Designing a minibinder against the ribosomal silencing factor RsfS

The target was RsfS from an Acidobacteriota bacterium, a member of a protein family that keeps the two ribosomal subunits from joining. The site was the face of a beta sheet, together with its bordering loops and an adjacent helical stretch, and it offered a mixture of aromatic, aliphatic and charged side chains.

Target sequence: MKMDTLKLALKSADDKKAHDCVALDISGIASFASRFLIVTGDSSRQNQAIADEIEKTLAGAGVRPEHVEGYRNAEWILLDYGDLVVHIFSRTARTYYDLERLWRDGRRLDVERLLADPAPGAAGQGARTAGGSGRKSAPGQG

The starting design was a helical minibinder of 74 residues: MEEDIKKVEKLIEKFKKALNDEEFIDEMFSPPEDEEDREELKKTFRYMLKKIIQINSNILAELKEEYIKELLNQ

Structure prediction before any mutation:
């Protein structure tokens, strides 16, 4: 089961402020876990940053994409990780083309629960906070 | 098991039909403002359809293999 890859990708997208995140089980057959992760960014530049962060995080876990499509235009970036395919849409592409209708019958996963229980070793998770209970606030601007 | 096989076969057939239907693909991305962007979207769409077909074809092969083993062990 590649749930850890899905959780890492989702956490990376969330860290880059992706929204309208949906995770789907495409097959609907539990022993063959194949997942789509679908997220939305507000600009081409943000979509590229989301893709870059996902690639960076998964590379740290030893996972490389088999294929990347659409990075240049970034209206729809597809990252193919085998059992996981990540779709990063612009808001316009997400709503205008409504491509989700092609796989709307897939079983939806609970994204909020996935974010609340990140994969072990997820970059944003950390095993523990270093040196204390928290981080200092950002310095004020003078 | 047989229900899972039928379900996966139906998904494969659905997406193969879409992949081979040029008019459907053209209409899906009509009309973008930029022809180059439209072609890039269509390329991404075809890749996605091929990937879904691949995933489900692999699952189908595993299901059928398991089903055949079950029949032979009767």
């Amino acid at each position: 089961m590649k749930m850890d890859t899905l959780k890492l990708a989702l956490k990376s997208a969330d860290d880059k402020k992706a929204h309208d995140c949906v995770a789907l089980d495409i097959s609907g057959i539990a022993s063959f876990a194949s997942r789509f992760l679908i997220v939305t960014g507000d600009s081409s530049r943000q979509n590229q940053a989301i893709a870059d962060e996902i690639e960076k995080t998964l590379a740290g876990a030893g996972v490389r994409p088999e294929h990347v499509e659409g990075y240049r235009n970034a209206e729809w970036i597809l990252l193919d990780y085998g059992d996981l395919v990540v779709h990063i849409f612009s808001r316009t592409a997400r709503t205008y083309y409504d491509l989700e209708r092609l796989w709307r019958d897939g079983r939806r996963l609970d994204v909020e629960r996935l974010l609340a229980d990140p994969a072990p070793g997820a970059a944003g998770q950390g095993a523990r906070t270093a040196g204390g209970s928290g981080r200092k606030s950002a310095p004020g601007q003078g | 098991m047989e229900e899972d096989i039928k379900k996966v076969e139906k998904l494969i057939e659905k997406f193969k039909k879409a992949l081979n239907d040029e008019e459907f693909i053209d209409e899906m991305f009509s009309p973008p403002e930029d022809e180059e962007d439209r072609e890039e979207l269509k390329k991404t769409f075809r890749y996605m359809l091929k990937k879904i077909i691949q995933i489900n074809s692999n699952i189908l092969a595993e299901l059928k293999e398991e089903y055949i083993k079950e029949l032979l062990n009767q």

All structures and binding effects described here were predicted by computation, and none is an experimental observation.

In the starting model, the binder's third helix lay across the sheet, running from the target loop that carries Arg72 and Asn73 to the one that carries Phe32. The first two helices and the loop after them met the target's helical stretch around Tyr96, Tyr97, Leu99 and Leu102. Each variant was made from the best design so far and compared with it, and every substitution was in the binder.

1. Changing phenylalanine 29 to tyrosine and tyrosine 47 to arginine gave a variant predicted to bind far more weakly. In the starting design, binder Phe29 rested against target Trp76 and Tyr97, while binder Tyr47 lay on target His67 and Leu78 and hydrogen-bonded to Asp80. The variant could not be placed reliably on the target, so its contacts were unknown. A hydroxyl added in a greasy spot and an aromatic ring exchanged for a flexible cation were both plausible costs, but their effects could not be separated. The starting design was kept.

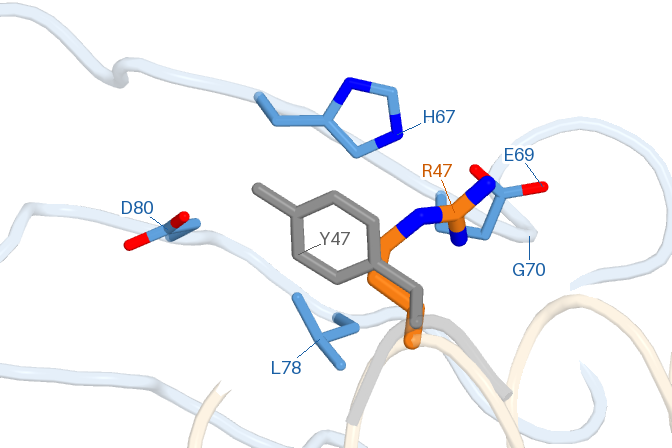
Tyrosine 47 to arginine, overlaid on the earlier design's pose, with the old side chain in gray, the new one in orange and target His67, Glu69, Gly70, Leu78 and Asp80 in blue. Dashes in these pictures mark polar contacts in a single prediction; the text goes by what most predictions agree on, which may be fewer bonds.

2. With phenylalanine 29 to histidine and lysine 51 to valine, the binder was predicted to bind more weakly. Its Lys51 had formed salt bridges with target Glu66 and Asp80 and a hydrogen bond to the backbone of Gly82. Valine, short and uncharged, only grazed target Asp80 and Val85. Histidine likewise just brushed target Tyr96 and Tyr97, and among other shifts binder Phe45 left target Leu99 and Leu102 for Tyr97. The loss of either the charge pairing or the aromatic packing could have been responsible, and neither substitution was retained.

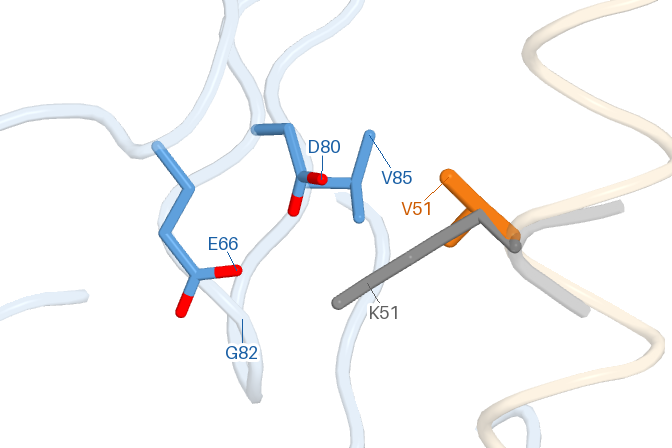
Lysine 51 to valine, shown with target Glu66, Asp80, Gly82 and Val85.

3. The variant carrying alanine 18 to methionine and aspartate 37 to asparagine was predicted to bind more tightly. Alanine had made no lasting contact, whereas the longer methionine reached from the first helix to target Leu102, which binder Lys14 and Phe15 now let go of. Asparagine gave up the aspartate's salt bridge to target Arg72 and hydrogen bond to Asn73, and merely skimmed that loop. The new hydrophobic contact looked the likelier source of the gain, although the pair did not isolate it. Both substitutions were carried forward.

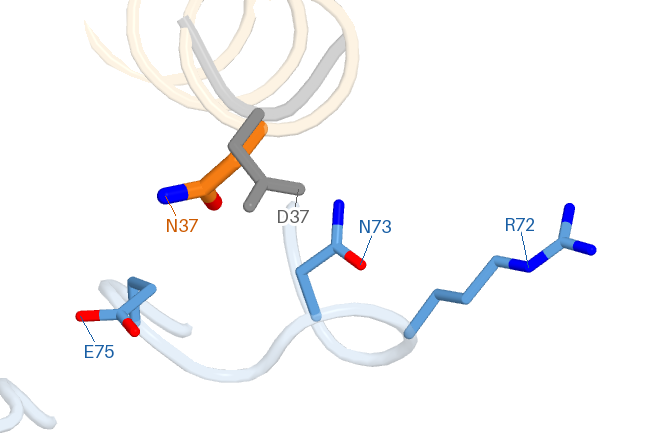
Aspartate 37 to asparagine, beside target Arg72, Asn73 and Glu75.

4. After the single substitution of tyrosine 47 to valine, the design was predicted to bind far more weakly. The tyrosine had covered target His67 and Leu78 and offered its hydroxyl to Asp80, and without it no dependable bound arrangement emerged. Valine is too short to span that part of the sheet, has no side-chain hydrogen bond donor and is a mediocre helix former, any of which may have contributed. Tyrosine stayed.

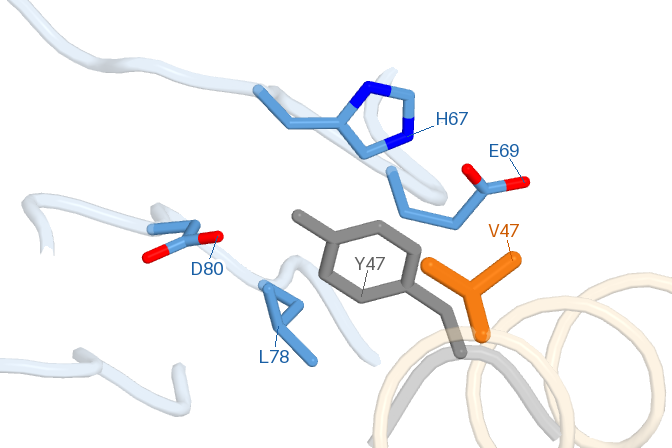
Tyrosine 47 to valine, superimposed on the earlier design's pose, with target His67, Glu69, Leu78 and Asp80.

5. Threonine 44 to histidine, combined with methionine 48 to arginine, was predicted to bind far more weakly. Both original residues faced the middle of the site, the threonine against target Glu69, Trp76 and Leu78, and the methionine among target aromatics including Phe36 and Trp76. The modelled complex was too uncertain to read. A bulkier ring and a charge that would be costly to bury probably suited this close, largely nonpolar surface poorly, though either alone might have done the damage. The variant was dropped.

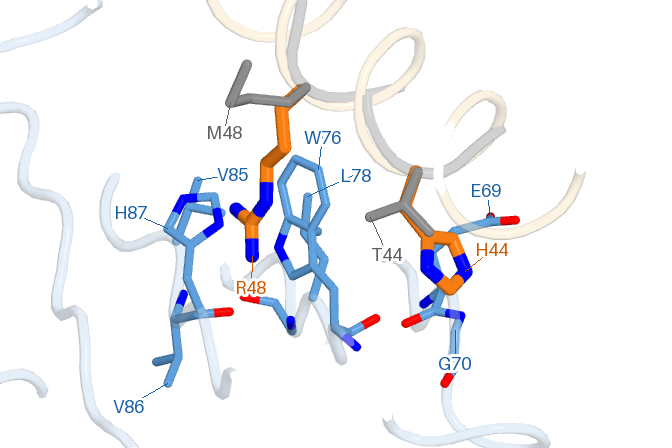
Methionine 48 to arginine and threonine 44 to histidine, overlaid on the earlier design's pose, near target Glu69, Trp76, Leu78, Val85 and His87.

6. Substituting proline 31 to leucine and glutamate 36 to phenylalanine left predicted binding about the same. Leucine leaned on target Tyr96 as proline had. The glutamate had only grazed target Asn73, and the phenylalanine found no steady partner. Binder Phe15 regained target Leu102 and binder Asp34 hydrogen-bonded to target Tyr97, without net benefit. The added hydrophobic bulk apparently had little to cover, and neither substitution was adopted.

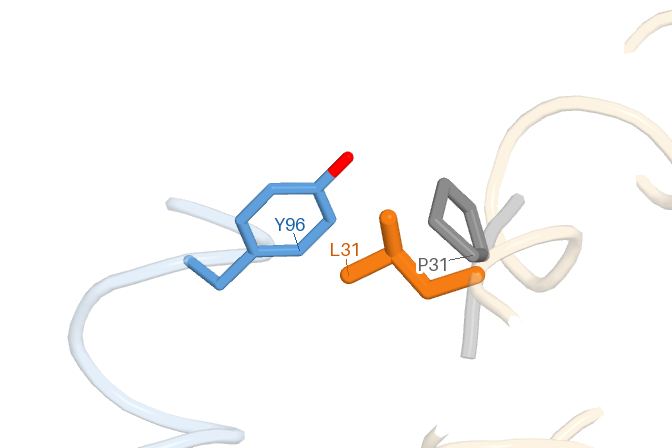
Proline 31 to leucine, next to target Tyr96.

7. A variant with phenylalanine 29 to isoleucine and serine 30 to aspartate was predicted to bind far more weakly. Isoleucine held on to target Tyr97 but no longer reached Trp76, while aspartate settled against Tyr96, which serine had hardly met. Some contacts formed elsewhere, but binder Met28 and Leu41 lost target Leu99 and Tyr97, respectively, and binder Glu40 lost a hydrogen bond to target Asn73. This suggested disturbed packing around the target's aromatic residues, with the blame unresolved between the substitutions. Both were discarded.

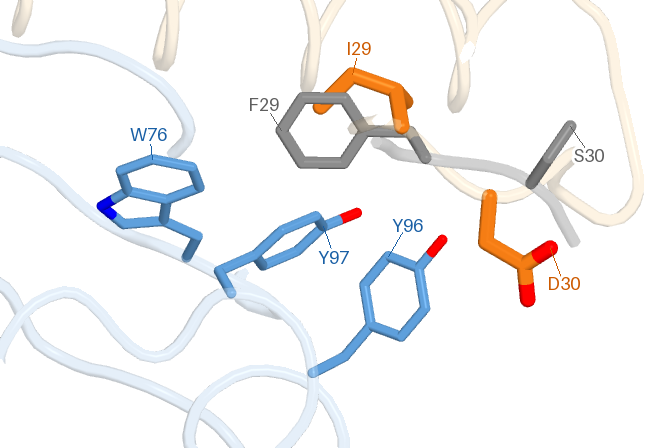
Phenylalanine 29 to isoleucine and serine 30 to aspartate, with target Trp76, Tyr96 and Tyr97.

8. On its own, isoleucine 52 to phenylalanine was predicted to bind about as tightly as the best design so far. The ring kept the isoleucine's contact with target Phe36 and extended to Trp103. However, binder Met48 came away from target Phe36, binder Val8 from target Ile29, and binder Lys51 from its salt bridge with target Glu66. Gains and losses may have cancelled, and isoleucine was kept.

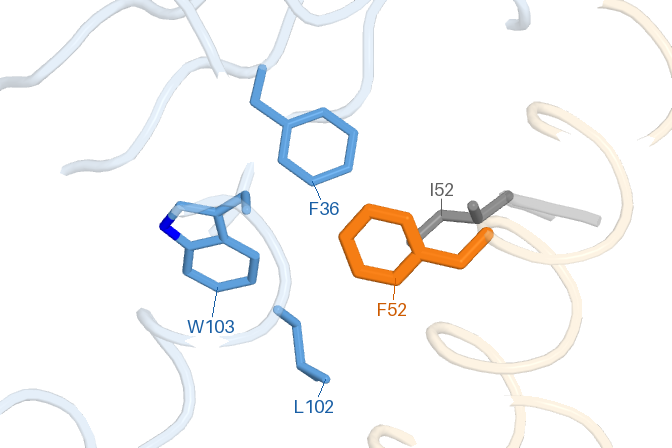
Isoleucine 52 to phenylalanine, among target Phe36, Leu102 and Trp103.

9. Predicted binding was essentially unchanged by glutamate 40 to asparagine. The glutamate had lain against target Gly70 and Asn73, hydrogen-bonding to both the backbone and side chain of the latter. The shorter asparagine scarcely reached that residue, while farther along the helix binder Ile55 picked up target Ile26. Hydrogen bonds at an interface's rim compete with water, which may explain why these could be lost so cheaply. The substitution was not taken forward.

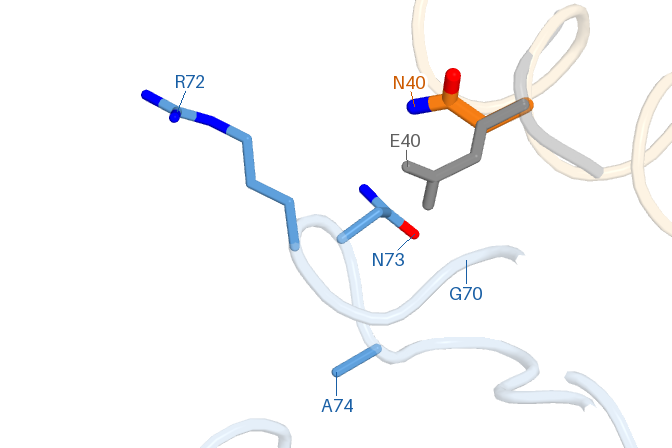
Glutamate 40 to asparagine, alongside target Gly70, Arg72, Asn73 and Ala74.

10. When proline 31 to lysine was paired with isoleucine 52 to phenylalanine, the variant was predicted to bind more tightly. Lysine took over the proline's contact with target Tyr96, and the phenylalanine now touched target Ile26 as well as Phe36 and Trp103. Binder Phe15 returned to target Leu102, although binder Val8, Glu40 and Met48 gave up some contact. Since the phenylalanine alone had made no difference, the gain seemed to need the lysine, either by itself or in combination. Lysine can lay its chain and positive charge over an aromatic ring, and that charge was something the leucine in variant 6 had lacked. This became the best design so far.

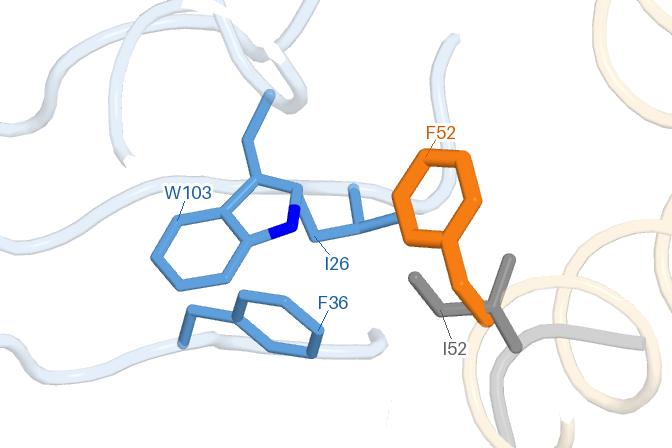
Isoleucine 52 to phenylalanine, shown with target Ile26, Phe36 and Trp103.

11. Methionine 28 to phenylalanine made no appreciable difference to predicted binding. The methionine had hovered at the edge of target Tyr96, Tyr97, Leu99 and Arg101, and the ring sat more firmly against Tyr97 and Leu99. Binder Glu40 also recovered its hydrogen bond to the backbone of target Asn73. The contacts did not explain why this brought no benefit, and methionine remained.

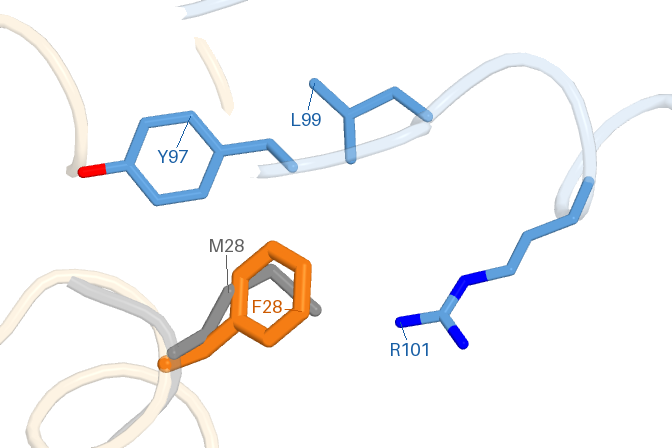
Methionine 28 to phenylalanine, near target Tyr97, Leu99 and Arg101.

12. With methionine 18 to proline, the design was predicted to bind more weakly. Proline made no lasting contact where methionine had met target Leu102, and binder Ile59 lost target Ser27. New contacts elsewhere, including salt bridges from binder Lys14 to target Asp105 and from binder Lys51 to target Glu66, did not compensate. The result fitted a useful hydrophobic role for the methionine, though proline may also have distorted the first helix, since it lacks a backbone amide hydrogen. Methionine was retained.

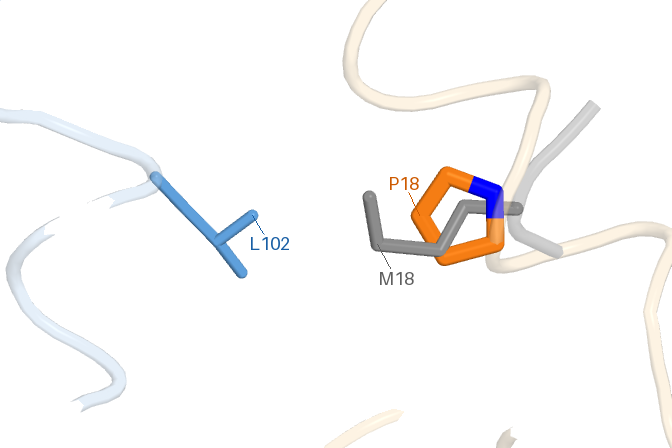
Methionine 18 to proline, beside target Leu102.

13. Changing tyrosine 47 to tryptophan produced a variant predicted to bind far more weakly. The indole still lay on target His67 and Leu78 and also met Glu69, but both the packing and the hydrogen bond with Asp80 were gone. Binder Glu40 also slipped off target Gly70. An aromatic ring was evidently not enough. Taken with the valine and arginine variants, this suggested that the position needed tyrosine's particular shape, with a hydroxyl placed to meet the target's carboxylate. The best design so far stood.

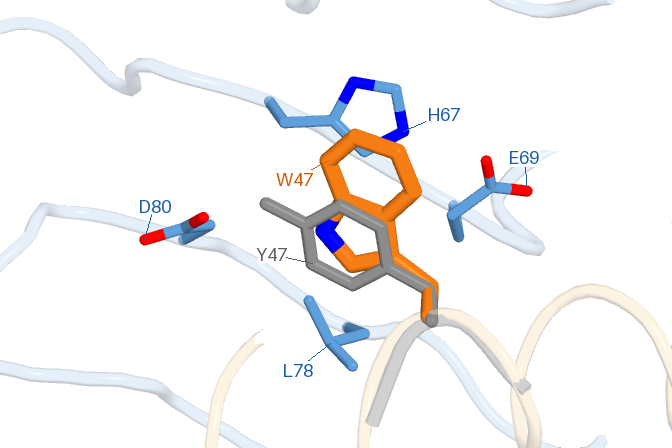
Tyrosine 47 to tryptophan, with target His67, Glu69, Leu78 and Asp80.

14. The substitution of asparagine 37 to aspartate, a return to the starting residue, was predicted to bind more tightly. Asparagine had simply rested on target Asn73, whereas aspartate hydrogen-bonded to it and restored the salt bridge with target Arg72. Binder Glu40 also regained its bond to the backbone of target Asn73. Asparagine and aspartate are nearly the same size, so charge was the likely cause. This also implied that variant 3 had improved through its methionine and in spite of its asparagine. The aspartate was carried forward.

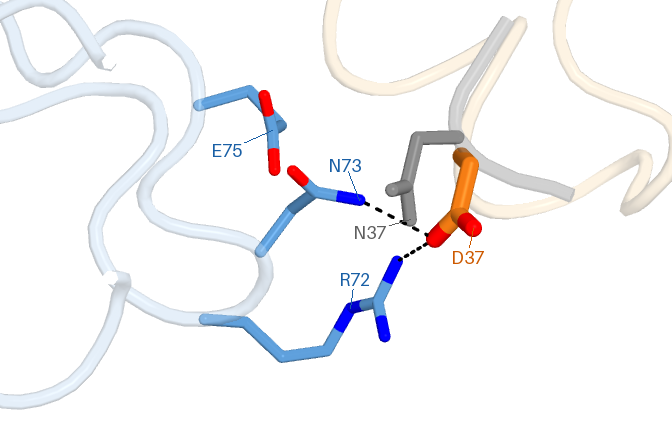
Asparagine 37 to aspartate, next to target Arg72, Asn73 and Glu75.

15. Together, lysine 51 to glutamine and glutamate 62 to arginine gave a binder predicted to bind far more weakly. The lysine had paired with target Asp80 and bonded to the Gly82 backbone, while the glutamate had hydrogen-bonded to target Ser31 and lain against Phe32. No trustworthy placement was found for the variant. Removing the positive charge beside an acidic patch echoed variant 2, but in both cases a second substitution clouded the reading. Neither change was kept.

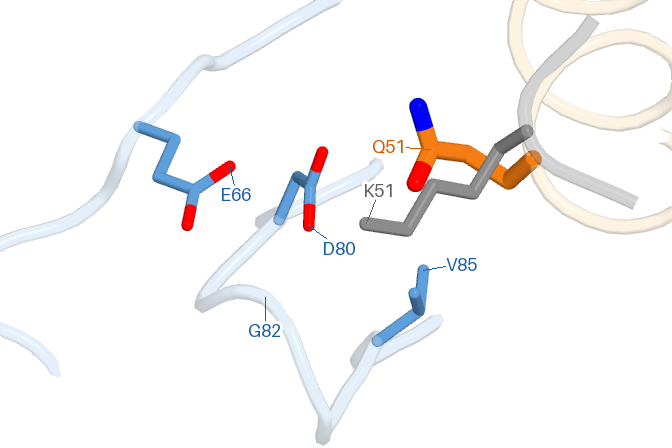
Lysine 51 to glutamine, superimposed on the earlier design's pose, with target Glu66, Asp80, Gly82 and Val85.

16. The variant with lysine 43 to serine and threonine 44 to tryptophan was predicted to bind far more weakly. Both original residues had touched target Glu69, and the threonine had also fitted against Trp76 and Leu78. The new contacts could not be assigned with confidence. As with histidine in variant 5, a large ring in place of the threonine may have held the helix off the sheet, although losing a lysine beside a target glutamate could also have mattered. The variant was set aside.

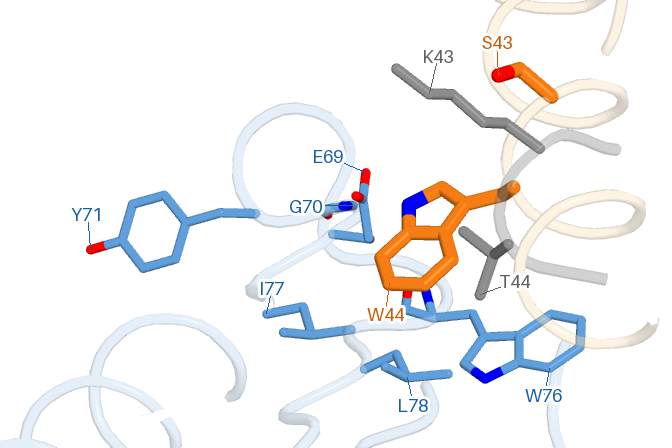
Threonine 44 to tryptophan and lysine 43 to serine, near target Glu69, Tyr71, Trp76 and Leu78.

17. Following asparagine 58 to tyrosine, the binder was predicted to bind more weakly. Both side chains made only glancing contact with target Phe32, and nothing else changed at the interface, so the contacts offered no explanation. Asparagine stayed.

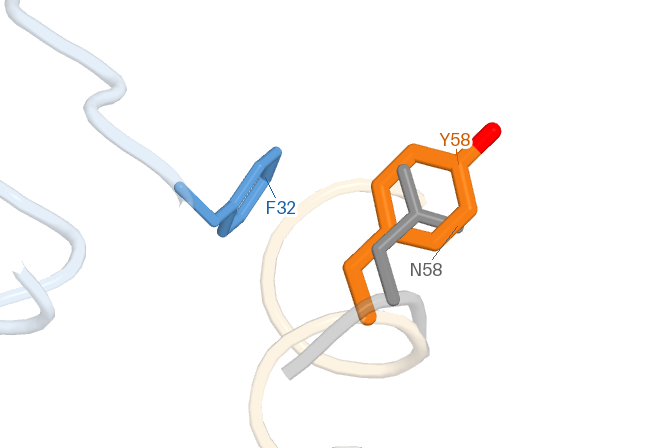
Asparagine 58 to tyrosine, beside target Phe32.

18. Phenylalanine 15 to tyrosine with proline 32 to valine was predicted to bind about as tightly as the best design so far. Tyrosine preserved the packing against target Leu102 and added a hydrogen bond to its backbone, while valine, like proline, only brushed target Tyr97. Binder Asp37 also settled against target Asn73. The new hydrogen bond may have done little more than replace one to water, and neither substitution was adopted.

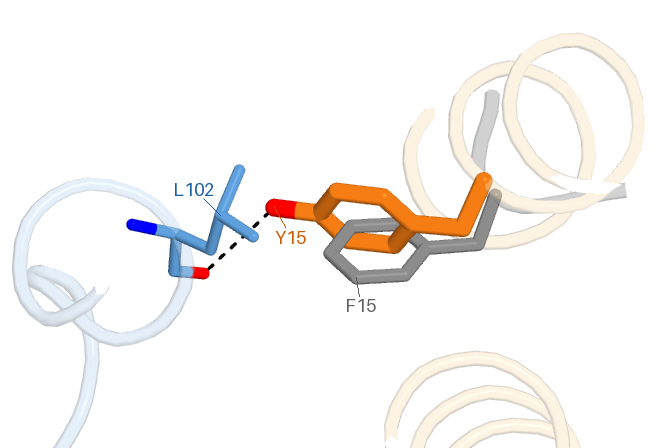
Phenylalanine 15 to tyrosine, shown with target Leu102.

The best design overall was variant 14, which was predicted to bind far more tightly than the starting design and had a confidently modelled interface. It differed from the start by alanine 18 to methionine, proline 31 to lysine and isoleucine 52 to phenylalanine.

Final sequence: MEEDIKKVEKLIEKFKKMLNDEEFIDEMFSKPEDEEDREELKKTFRYMLKKFIQINSNILAELKEEYIKELLNQ

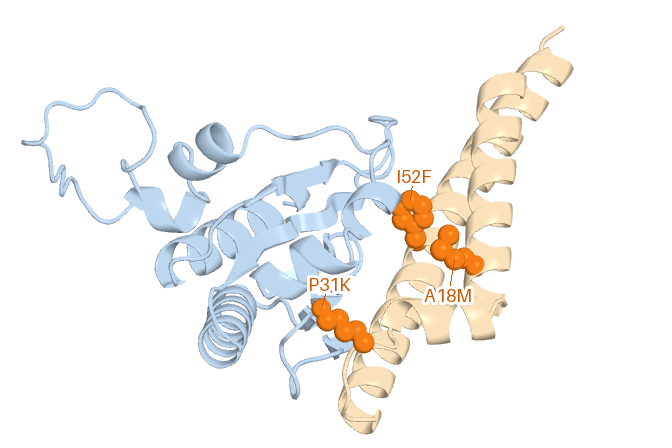
The whole final complex, with the target in pale blue, the binder in pale orange and the side chains that differ from the start as orange spheres.

For this target, the predictions favored a helix lying close against the sheet, with a nonpolar middle and matched charges on either side. The clearest evidence, from single substitutions, was for tyrosine at binder position 47, covering target His67 and Leu78 and bonding to Asp80, and for aspartate at binder position 37, facing target Arg72. Paired substitutions pointed less certainly to a small residue at binder position 44 and a nonpolar one at 48 over target Trp76, to binder Lys51 beside target Asp80, and to binder Phe29 against target Tyr97. Binder Leu41 and Phe45 completed this core but were never varied. Around it, the predictions favored binder Met18 reaching target Leu102, and the combination of binder Lys31 on target Tyr96 with binder Phe52 among target Ile26, Phe36 and Trp103.

The models argued against replacing binder Tyr47, even with another aromatic such as tryptophan, and against proline at 18 or tyrosine at 58. Variants with bulk at binder position 44, charge at 48, a neutral residue at 51 or a replacement at 29 also fared poorly. Extra contacts at the rim, as at binder positions 15 and 28, did not in themselves bring tighter predicted binding.